# Minibinder substitutions against a DUF982 protein

The target is a DUF982 domain-containing protein from Rhizobiaceae.

Target sequence: MNDKRFPTPVRVILKQSQENIIASAWDAVEFLRRWPGKRGIAYRRALQHCLDALDGIRSPKKAWASFIAAMKEEGLLA

Starting binder: SEREKAARVRSVVARLKKPATKEIERLAGAGEETIPAVEEIGRVMAKQVRKELTDPEMIEEALRRVRVFLIYVELAVDA

Co-folded model of the target and the binder:
């Protein structure tokens, strides 16, 4: 199954620990499922859109944008 | 054919989702804990996938689709 690649990989940093490269909707879903932080509206939208992309009913580009927005809200973008 | 395999996978998963959705809605309406029930429902769905399909690639794809479904459910019942 196609992992639904993002147009550009998203670099995410969890505090001071490790840098993660999120290159697909599948990578994003796995990252969000393990998310220990706040699960607000941006989180829910990102998860929804990434799942939609995996189902083939939403473009990976839209899921990518929503994931970036969620990471920006939490201050996790590298 | 690959098209026929993909259609079979989607058909099997779609059929399994209906009773799973109804059971989850019933439990939520009754005020019961839904996350442990979602996990058990997922195990039952995975068992049925392996029972109905024998091609390893079709099983893997069906299990991925079941996982996507369960994550959708968890997102919806986040309470």
């Amino acid at each position: 199954m196609n992992d639904k690649r993002f147009p550009t990989p998203v670099r995410v940093i969890l505090k001071q620990s490790q840098e993660n490269i999120i290159a697909s909707a599948w990578d994003a879903v796995e990252f969000l499922r393990r998310w220990p932080g706040k699960r607000g509206i941006a989180y829910r939208r990102a998860l929804q859109h990434c799942l939609d992309a995996l189902d083939g009913i939403r473009s990976p580009k839209k899921a990518w944008a929503s994931f970036i927005a969620a990471m920006k809200e939490e201050g996790l973008l590298a | 054919s690959e098209r026929e395999k993909a259609a079979r996978v989607r058909s099997v998963v779609a059929r399994l989702k209906k009773p799973a959705t109804k059971e989850i809605e019933r439990l939520a309406g009754a005020g019961e804990e839904t996350i442990p029930a979602v996990e058990e429902i997922g195990r039952v769905m995975a068992k049925q996938v392996r029972k109905e399909l024998t091609d390893p690639e079709m099983i893997e794809e069906a299990l991925r689709r079941v996982r996507v479904f369960l994550i959708y459910v968890e997102l919806a019942v986040d309470a």

Every structure and binding verdict here comes from a computed interface, not from measurement.

## The binder's third helix

Q: With the starting binder as the reference, what does R67→A do?

A: It is predicted to be neutral, so the reference stands. Binder R67 rests against target W26 and forms a salt bridge with target E30. Alanine keeps neither contact, which suggests that arginine brings little net benefit here.

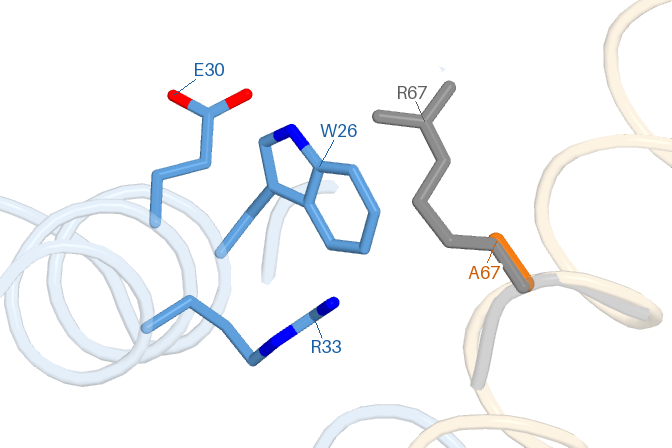
R67→A beside target W26, E30 and R33, with the old side chain gray, the new one orange and target residues blue. These views use one predicted model apiece and draw its polar contacts as dashes; only those that persist from model to model count as bonds in the text.

Q: How does a design with E61→K, R67→W and L75→F fare?

A: It scores below the reference. In the starting binder, E61 touches target M1, R67 meets target W26 and E30, and L75 lies against target R44, L47 and Q48. The new design cannot be placed reliably, so the charge reversal and both bulky rings all remain possible causes.

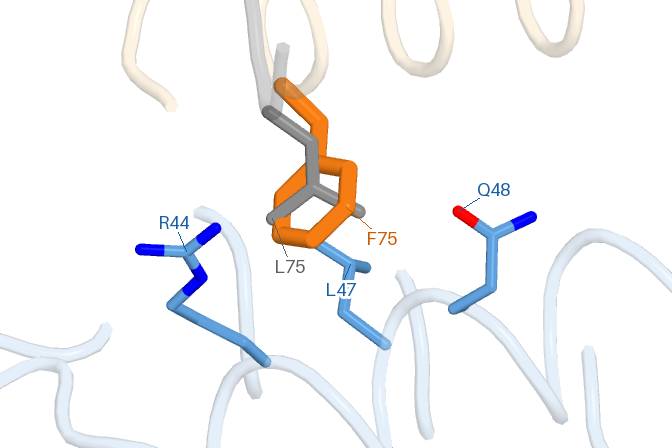
L75→F with target R44, L47 and Q48.

Q: What follows from pairing R64→N with I71→T?

A: The modelled interface deteriorates sharply, and no dependable pose emerges. Binder R64 normally pairs with target D3, while binder I71 sits among target R33, L47 and L51. Removing a charge and shrinking a hydrophobic side chain to a polar one could each contribute.

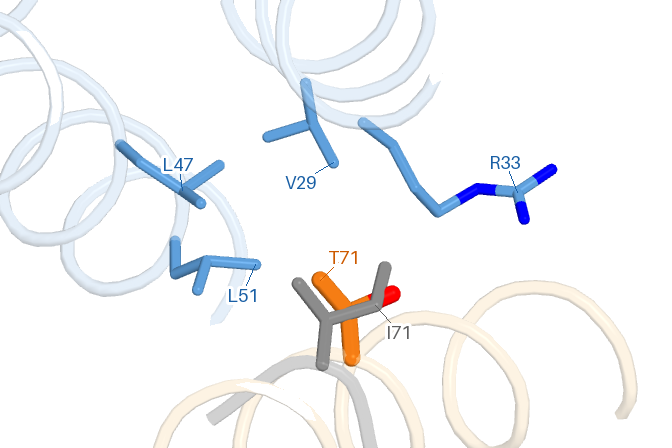
I71→T among target V29, R33, L47 and L51.

Q: What about E61→D together with R67→T?

A: The pair is predicted to boost binding greatly, and this design becomes the reference. Binder D61 still touches target M1 and adds a hydrogen bond to its backbone. Binder T67 stays against target W26 without the salt bridge to E30. The shorter acid may be better placed for hydrogen bonding, though this design cannot apportion the gain.

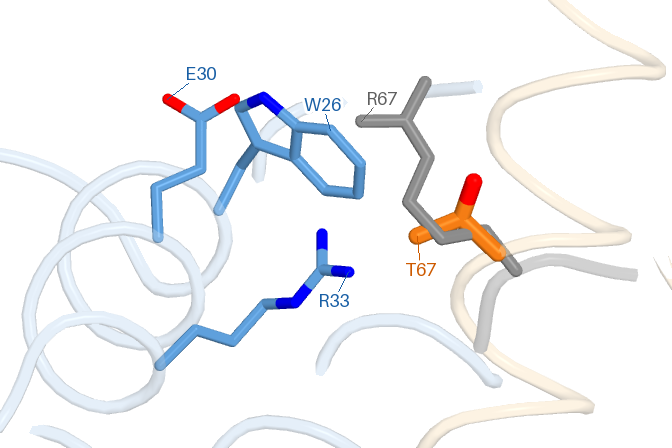
R67→T near target W26, E30 and R33.

Q: How do D61→L and V68→E affect this reference?

A: They are expected to hurt badly, and the binding pose becomes uncertain. A leucine side chain cannot make binder D61's hydrogen bond to target M1. Binder V68 nestles against target M1, L51 and L54, a nonpolar patch where a charge is probably costly. Either change could be responsible.

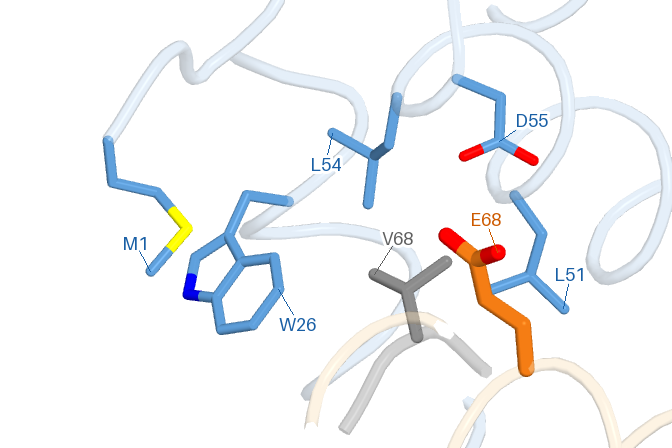
V68→E facing target M1, W26, L51, L54 and D55.

## Around target M1, W26 and L51

Q: What is the effect of R64→F alone?

A: It is predicted to diminish binding. Phenylalanine keeps contact with target M1 and W26 and reaches L54, but gives up the salt bridge to target D3. Binder D61 loses its hydrogen bond to target M1, and binder R65 and V68 part from that residue. New contacts, from binder I71 to target W26 and V29 and from binder E74 to target R33, apparently do not compensate.

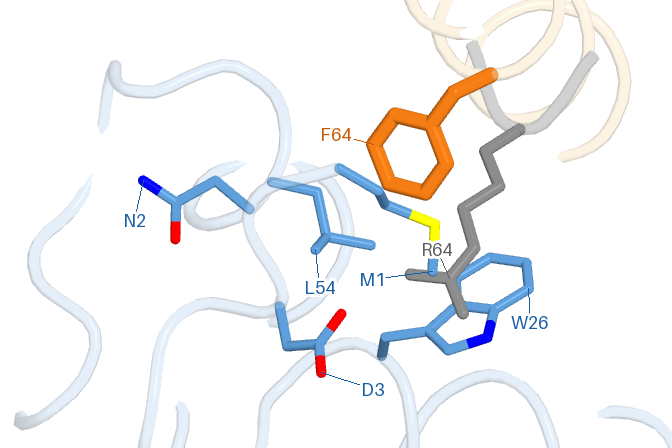
R64→F with target M1, N2, D3, W26 and L54.

Q: Where does I71→L leave the design?

A: The modelled interface improves, and L71 joins the reference. Isoleucine touches target R33, L47 and L51, whereas leucine touches only R33 and L51, so the contacts do not explain the gain. Leucine's greater preference for helices is one possible reason.

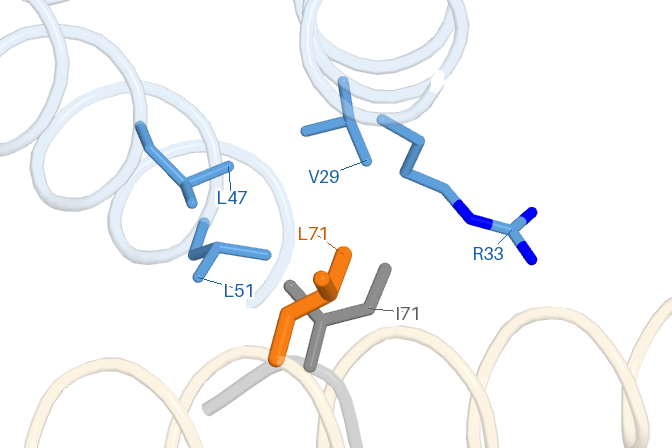
I71→L beside target V29, R33, L47 and L51.

Q: What happens when D61→E accompanies R64→K?

A: The design scores below the reference. Binder E61 retains the hydrogen bond to the backbone of target M1, and binder K64, like arginine, pairs with target D3 and leans on W26. With charges and partners preserved, the contacts offer no explanation.

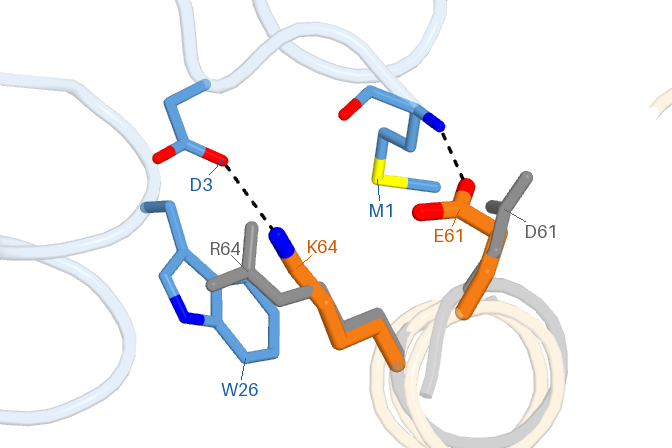
R64→K and D61→E near target M1, D3 and W26.

Q: And D61→E by itself?

A: This substitution is predicted to be deleterious, so it could account for the previous result without any harm from lysine. Both acids touch target M1 and hydrogen-bond to its backbone. Glutamate's extra methylene may make the same bond harder to hold in a good geometry.

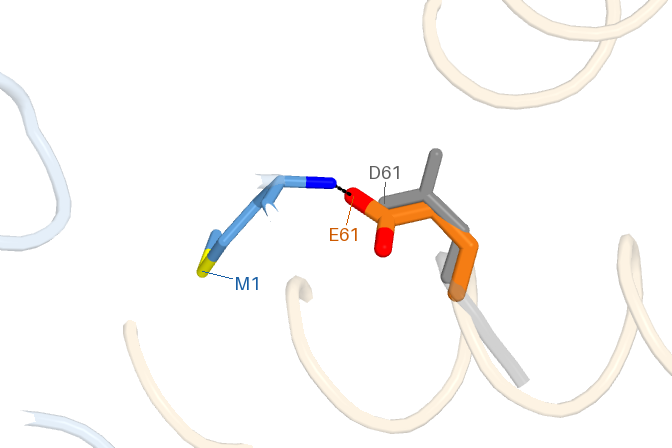
D61→E next to target M1.

## The flanks at target R44 and M1

Q: How does the binder respond to L75→V with D78→Y?

A: Predicted binding diminishes steeply. Binder L75 lies against target R44, L47 and Q48, with a backbone hydrogen bond to R44, while valine reaches only L47. Binder D78 forms a salt bridge with target R44, and tyrosine finds no lasting partner. Releasing R44 at both positions is a plausible cause.

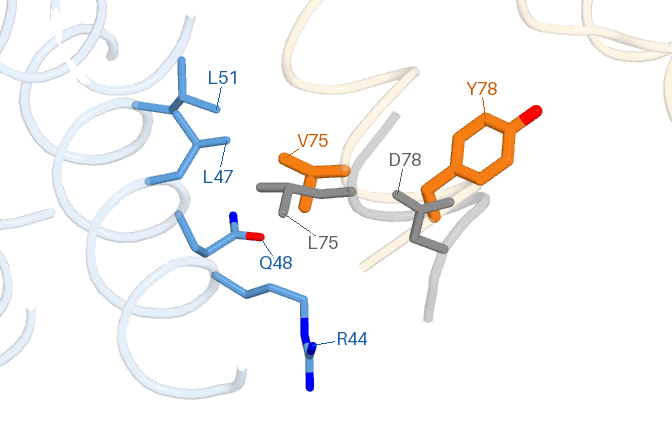
L75→V and D78→Y with target R44, L47, Q48 and L51.

Q: What do R64→V and R65→G do in combination?

A: The design scores far below the reference. Binder V64 touches target M1 and W26 but cannot pair with D3, and glycine drops binder R65's contact with target M1. That methionine also loses its hydrogen bond to binder D61 and its contact with binder V68. Glycine may loosen the helix as well.

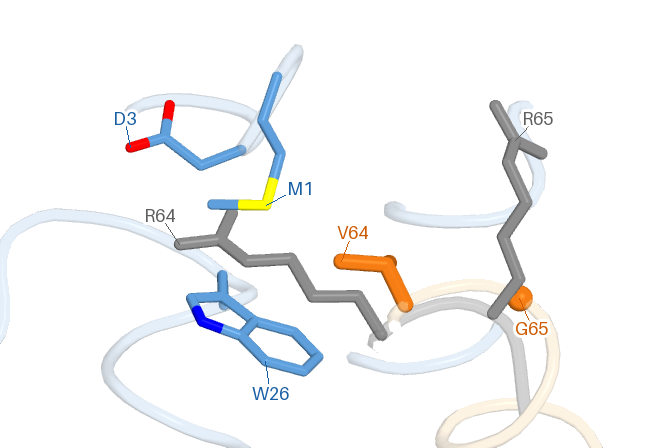
R64→V and R65→G beside target M1, D3 and W26.

Q: At the binder's C-terminus, what comes of D78→E and A79→Q?

A: The pair is predicted to be neutral and is not carried forward. Glutamate preserves the salt bridge to target R44, and binder residue 79 only grazes that arginine in either form. Either acid seems acceptable at position 78.

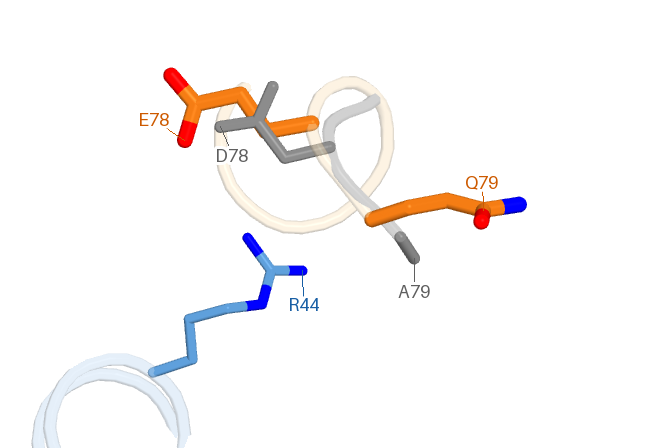
D78→E and A79→Q near target R44.

Q: How does R65→M compare with the reference?

A: It is expected to hurt. The new side chain touches target M1 as arginine does, but binder D61 no longer rests against that residue. Arginine might help position D61, one helical turn away, through charge attraction that methionine cannot supply.

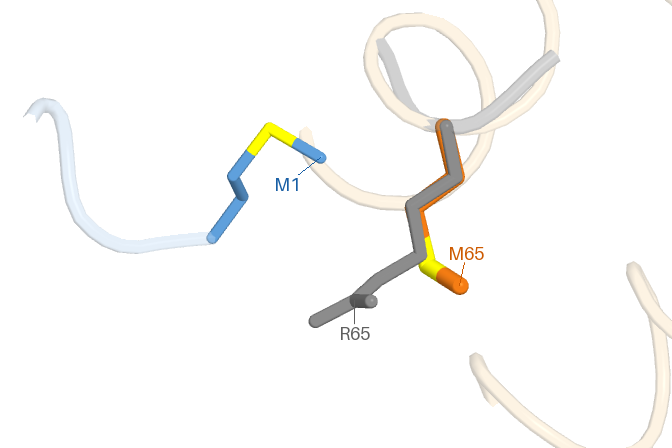
R65→M alongside target M1.

Q: What results from combining R65→F, Y72→K and L75→E?

A: The modelled interface deteriorates severely. Binder F65 still touches target M1, though binder V68 no longer does. Binder K72 trades tyrosine's hydrogen bonds to target L51 and D52 for salt bridges to D52 and D55. Binder E75 pairs with target R44 and keeps L47, but loses Q48 and the backbone hydrogen bond. The new salt bridges seem a poor exchange, although no substitution is isolated.

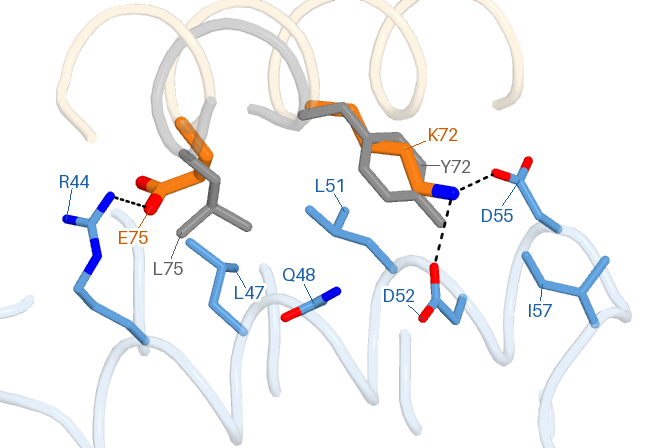
Y72→K and L75→E with target R44, L47, Q48, L51, D52, D55 and I57.

Q: How does a design carrying E33→L, R64→K and D78→E perform?

A: It scores above the reference and replaces it, bringing all three substitutions forward. Binder K64 keeps target D3 and W26 and adds contact with M1. Binder E78 only brushes target R39 and R44, without aspartate's salt bridge. Binder position 33, in a loop, has no persistent target contact before or after. The added M1 contact may help, but the credit belongs to the set.

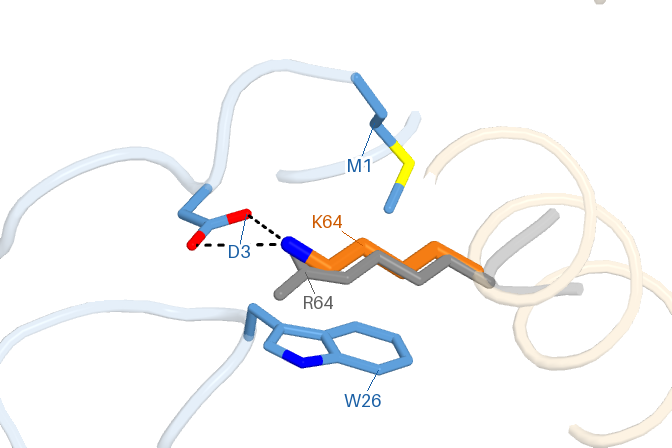
R64→K beside target M1, D3 and W26.

## The face from target D52 out to R44 and M1

Q: What does Y72→F do?

A: It is predicted to be strongly deleterious. Binder Y72 lies against target L51 and hydrogen-bonds to the backbones of target L51 and D52 and to the D52 side chain. Phenylalanine lacks only the hydroxyl, yet yields no trustworthy pose, suggesting that these bonds anchor the binder.

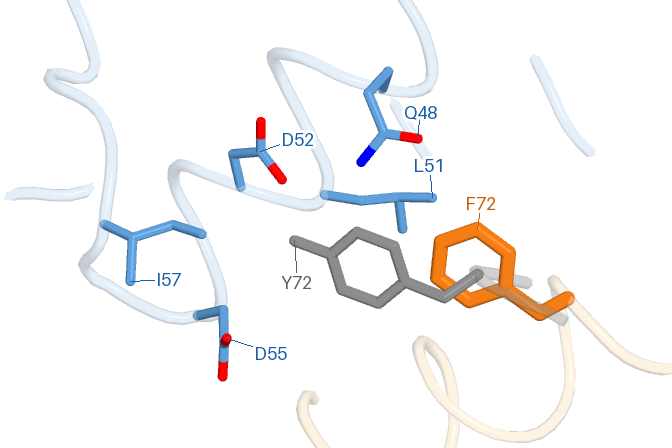
Y72→F among target Q48, L51, D52, D55 and I57.

Q: What is the outcome of K64→R, T67→R and L71→E together?

A: This design scores far below the reference, and its placement is unreliable. In the reference, binder K64 meets target M1, D3 and W26, T67 meets target W26 and R33, and L71 meets target R33 and L51. Both arginines occur in the starting binder, so a charge beside target L51 is a natural suspect, though an unconfirmed one.

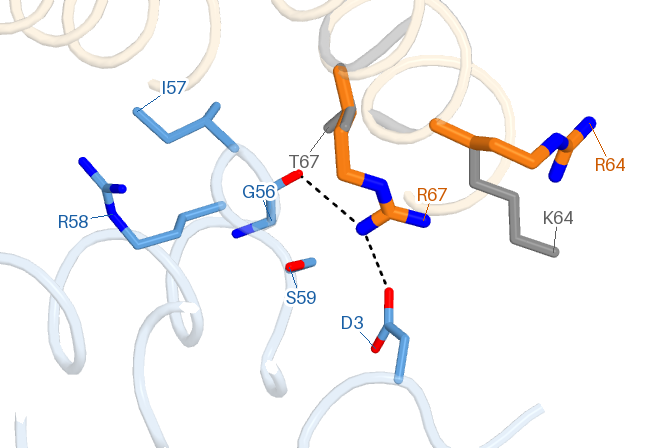
T67→R and K64→R, with the old binder laid onto the new pose, near target D3, G56, I57, R58 and S59.

Q: How does L75→V fare on its own?

A: It is predicted to diminish binding. Valine again reaches only target L47, giving up R44 and Q48, and a new salt bridge from binder E78 to target R39 does not make up the difference. The side chain is probably too short to cover this patch.

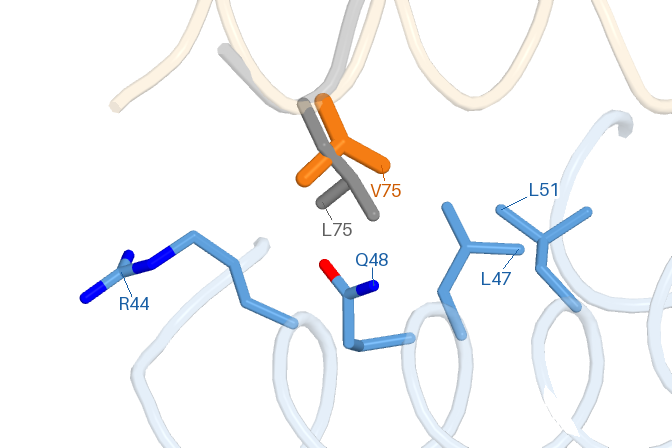
L75→V facing target R44, L47, Q48 and L51.

Q: What happens with S11→A and D61→E?

A: The modelled interface deteriorates. Binder position 11, in the first helix, makes no sustained target contact in either form. Binder E61 keeps the hydrogen bond to target M1, but neither it nor binder K64 now rests against that residue. Since D61→E also scores lower alone, it is the likelier cause.

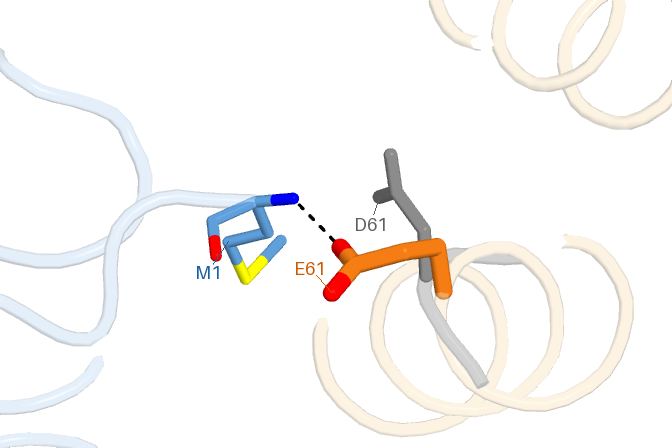
D61→E beside target M1.

## The whole interface

The best design carries E33→L, E61→D, R64→K, R67→T, I71→L and D78→E. It scores far above the starting binder, and its interface is predicted with confidence.

Final binder: SEREKAARVRSVVARLKKPATKEIERLAGAGELTIPAVEEIGRVMAKQVRKELTDPEMIEDALKRVTVFLLYVELAVEA

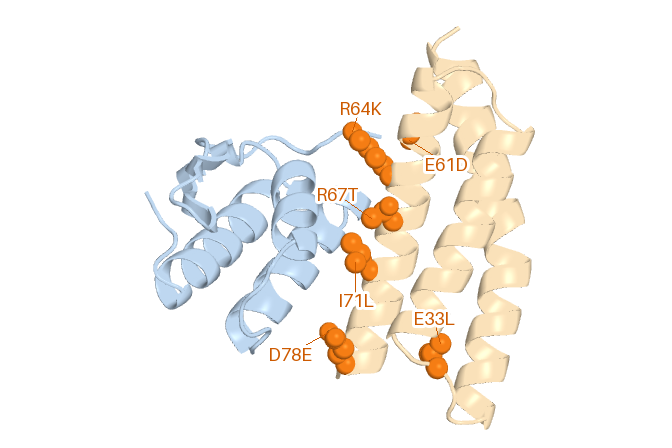
The final complex, with the target pale blue, the binder pale orange and side chains that differ from the start as orange spheres.

The predictions favor a binder whose third helix presents a hydrophobic stripe: V68 against target M1, L51 and L54, L71 against target R33 and L51, and L75 against target R44, L47 and Q48. Within that stripe they favor Y72, whose hydroxyl can hydrogen-bond around target D52.

Near the target's N-terminus, they prefer aspartate to glutamate at binder position 61, a positive side chain at 64 to pair with target D3, and arginine to methionine at 65. Threonine at binder position 67 fits against target W26, and a salt bridge to target E30 appears dispensable. Binder position 78 accepts either acid.

The predictions argue against removing the hydroxyl at binder position 72, shortening L75, lengthening D61 or making position 64 uncharged. Acids at 68, 71 or 75 also look best avoided, although each appears only alongside other substitutions.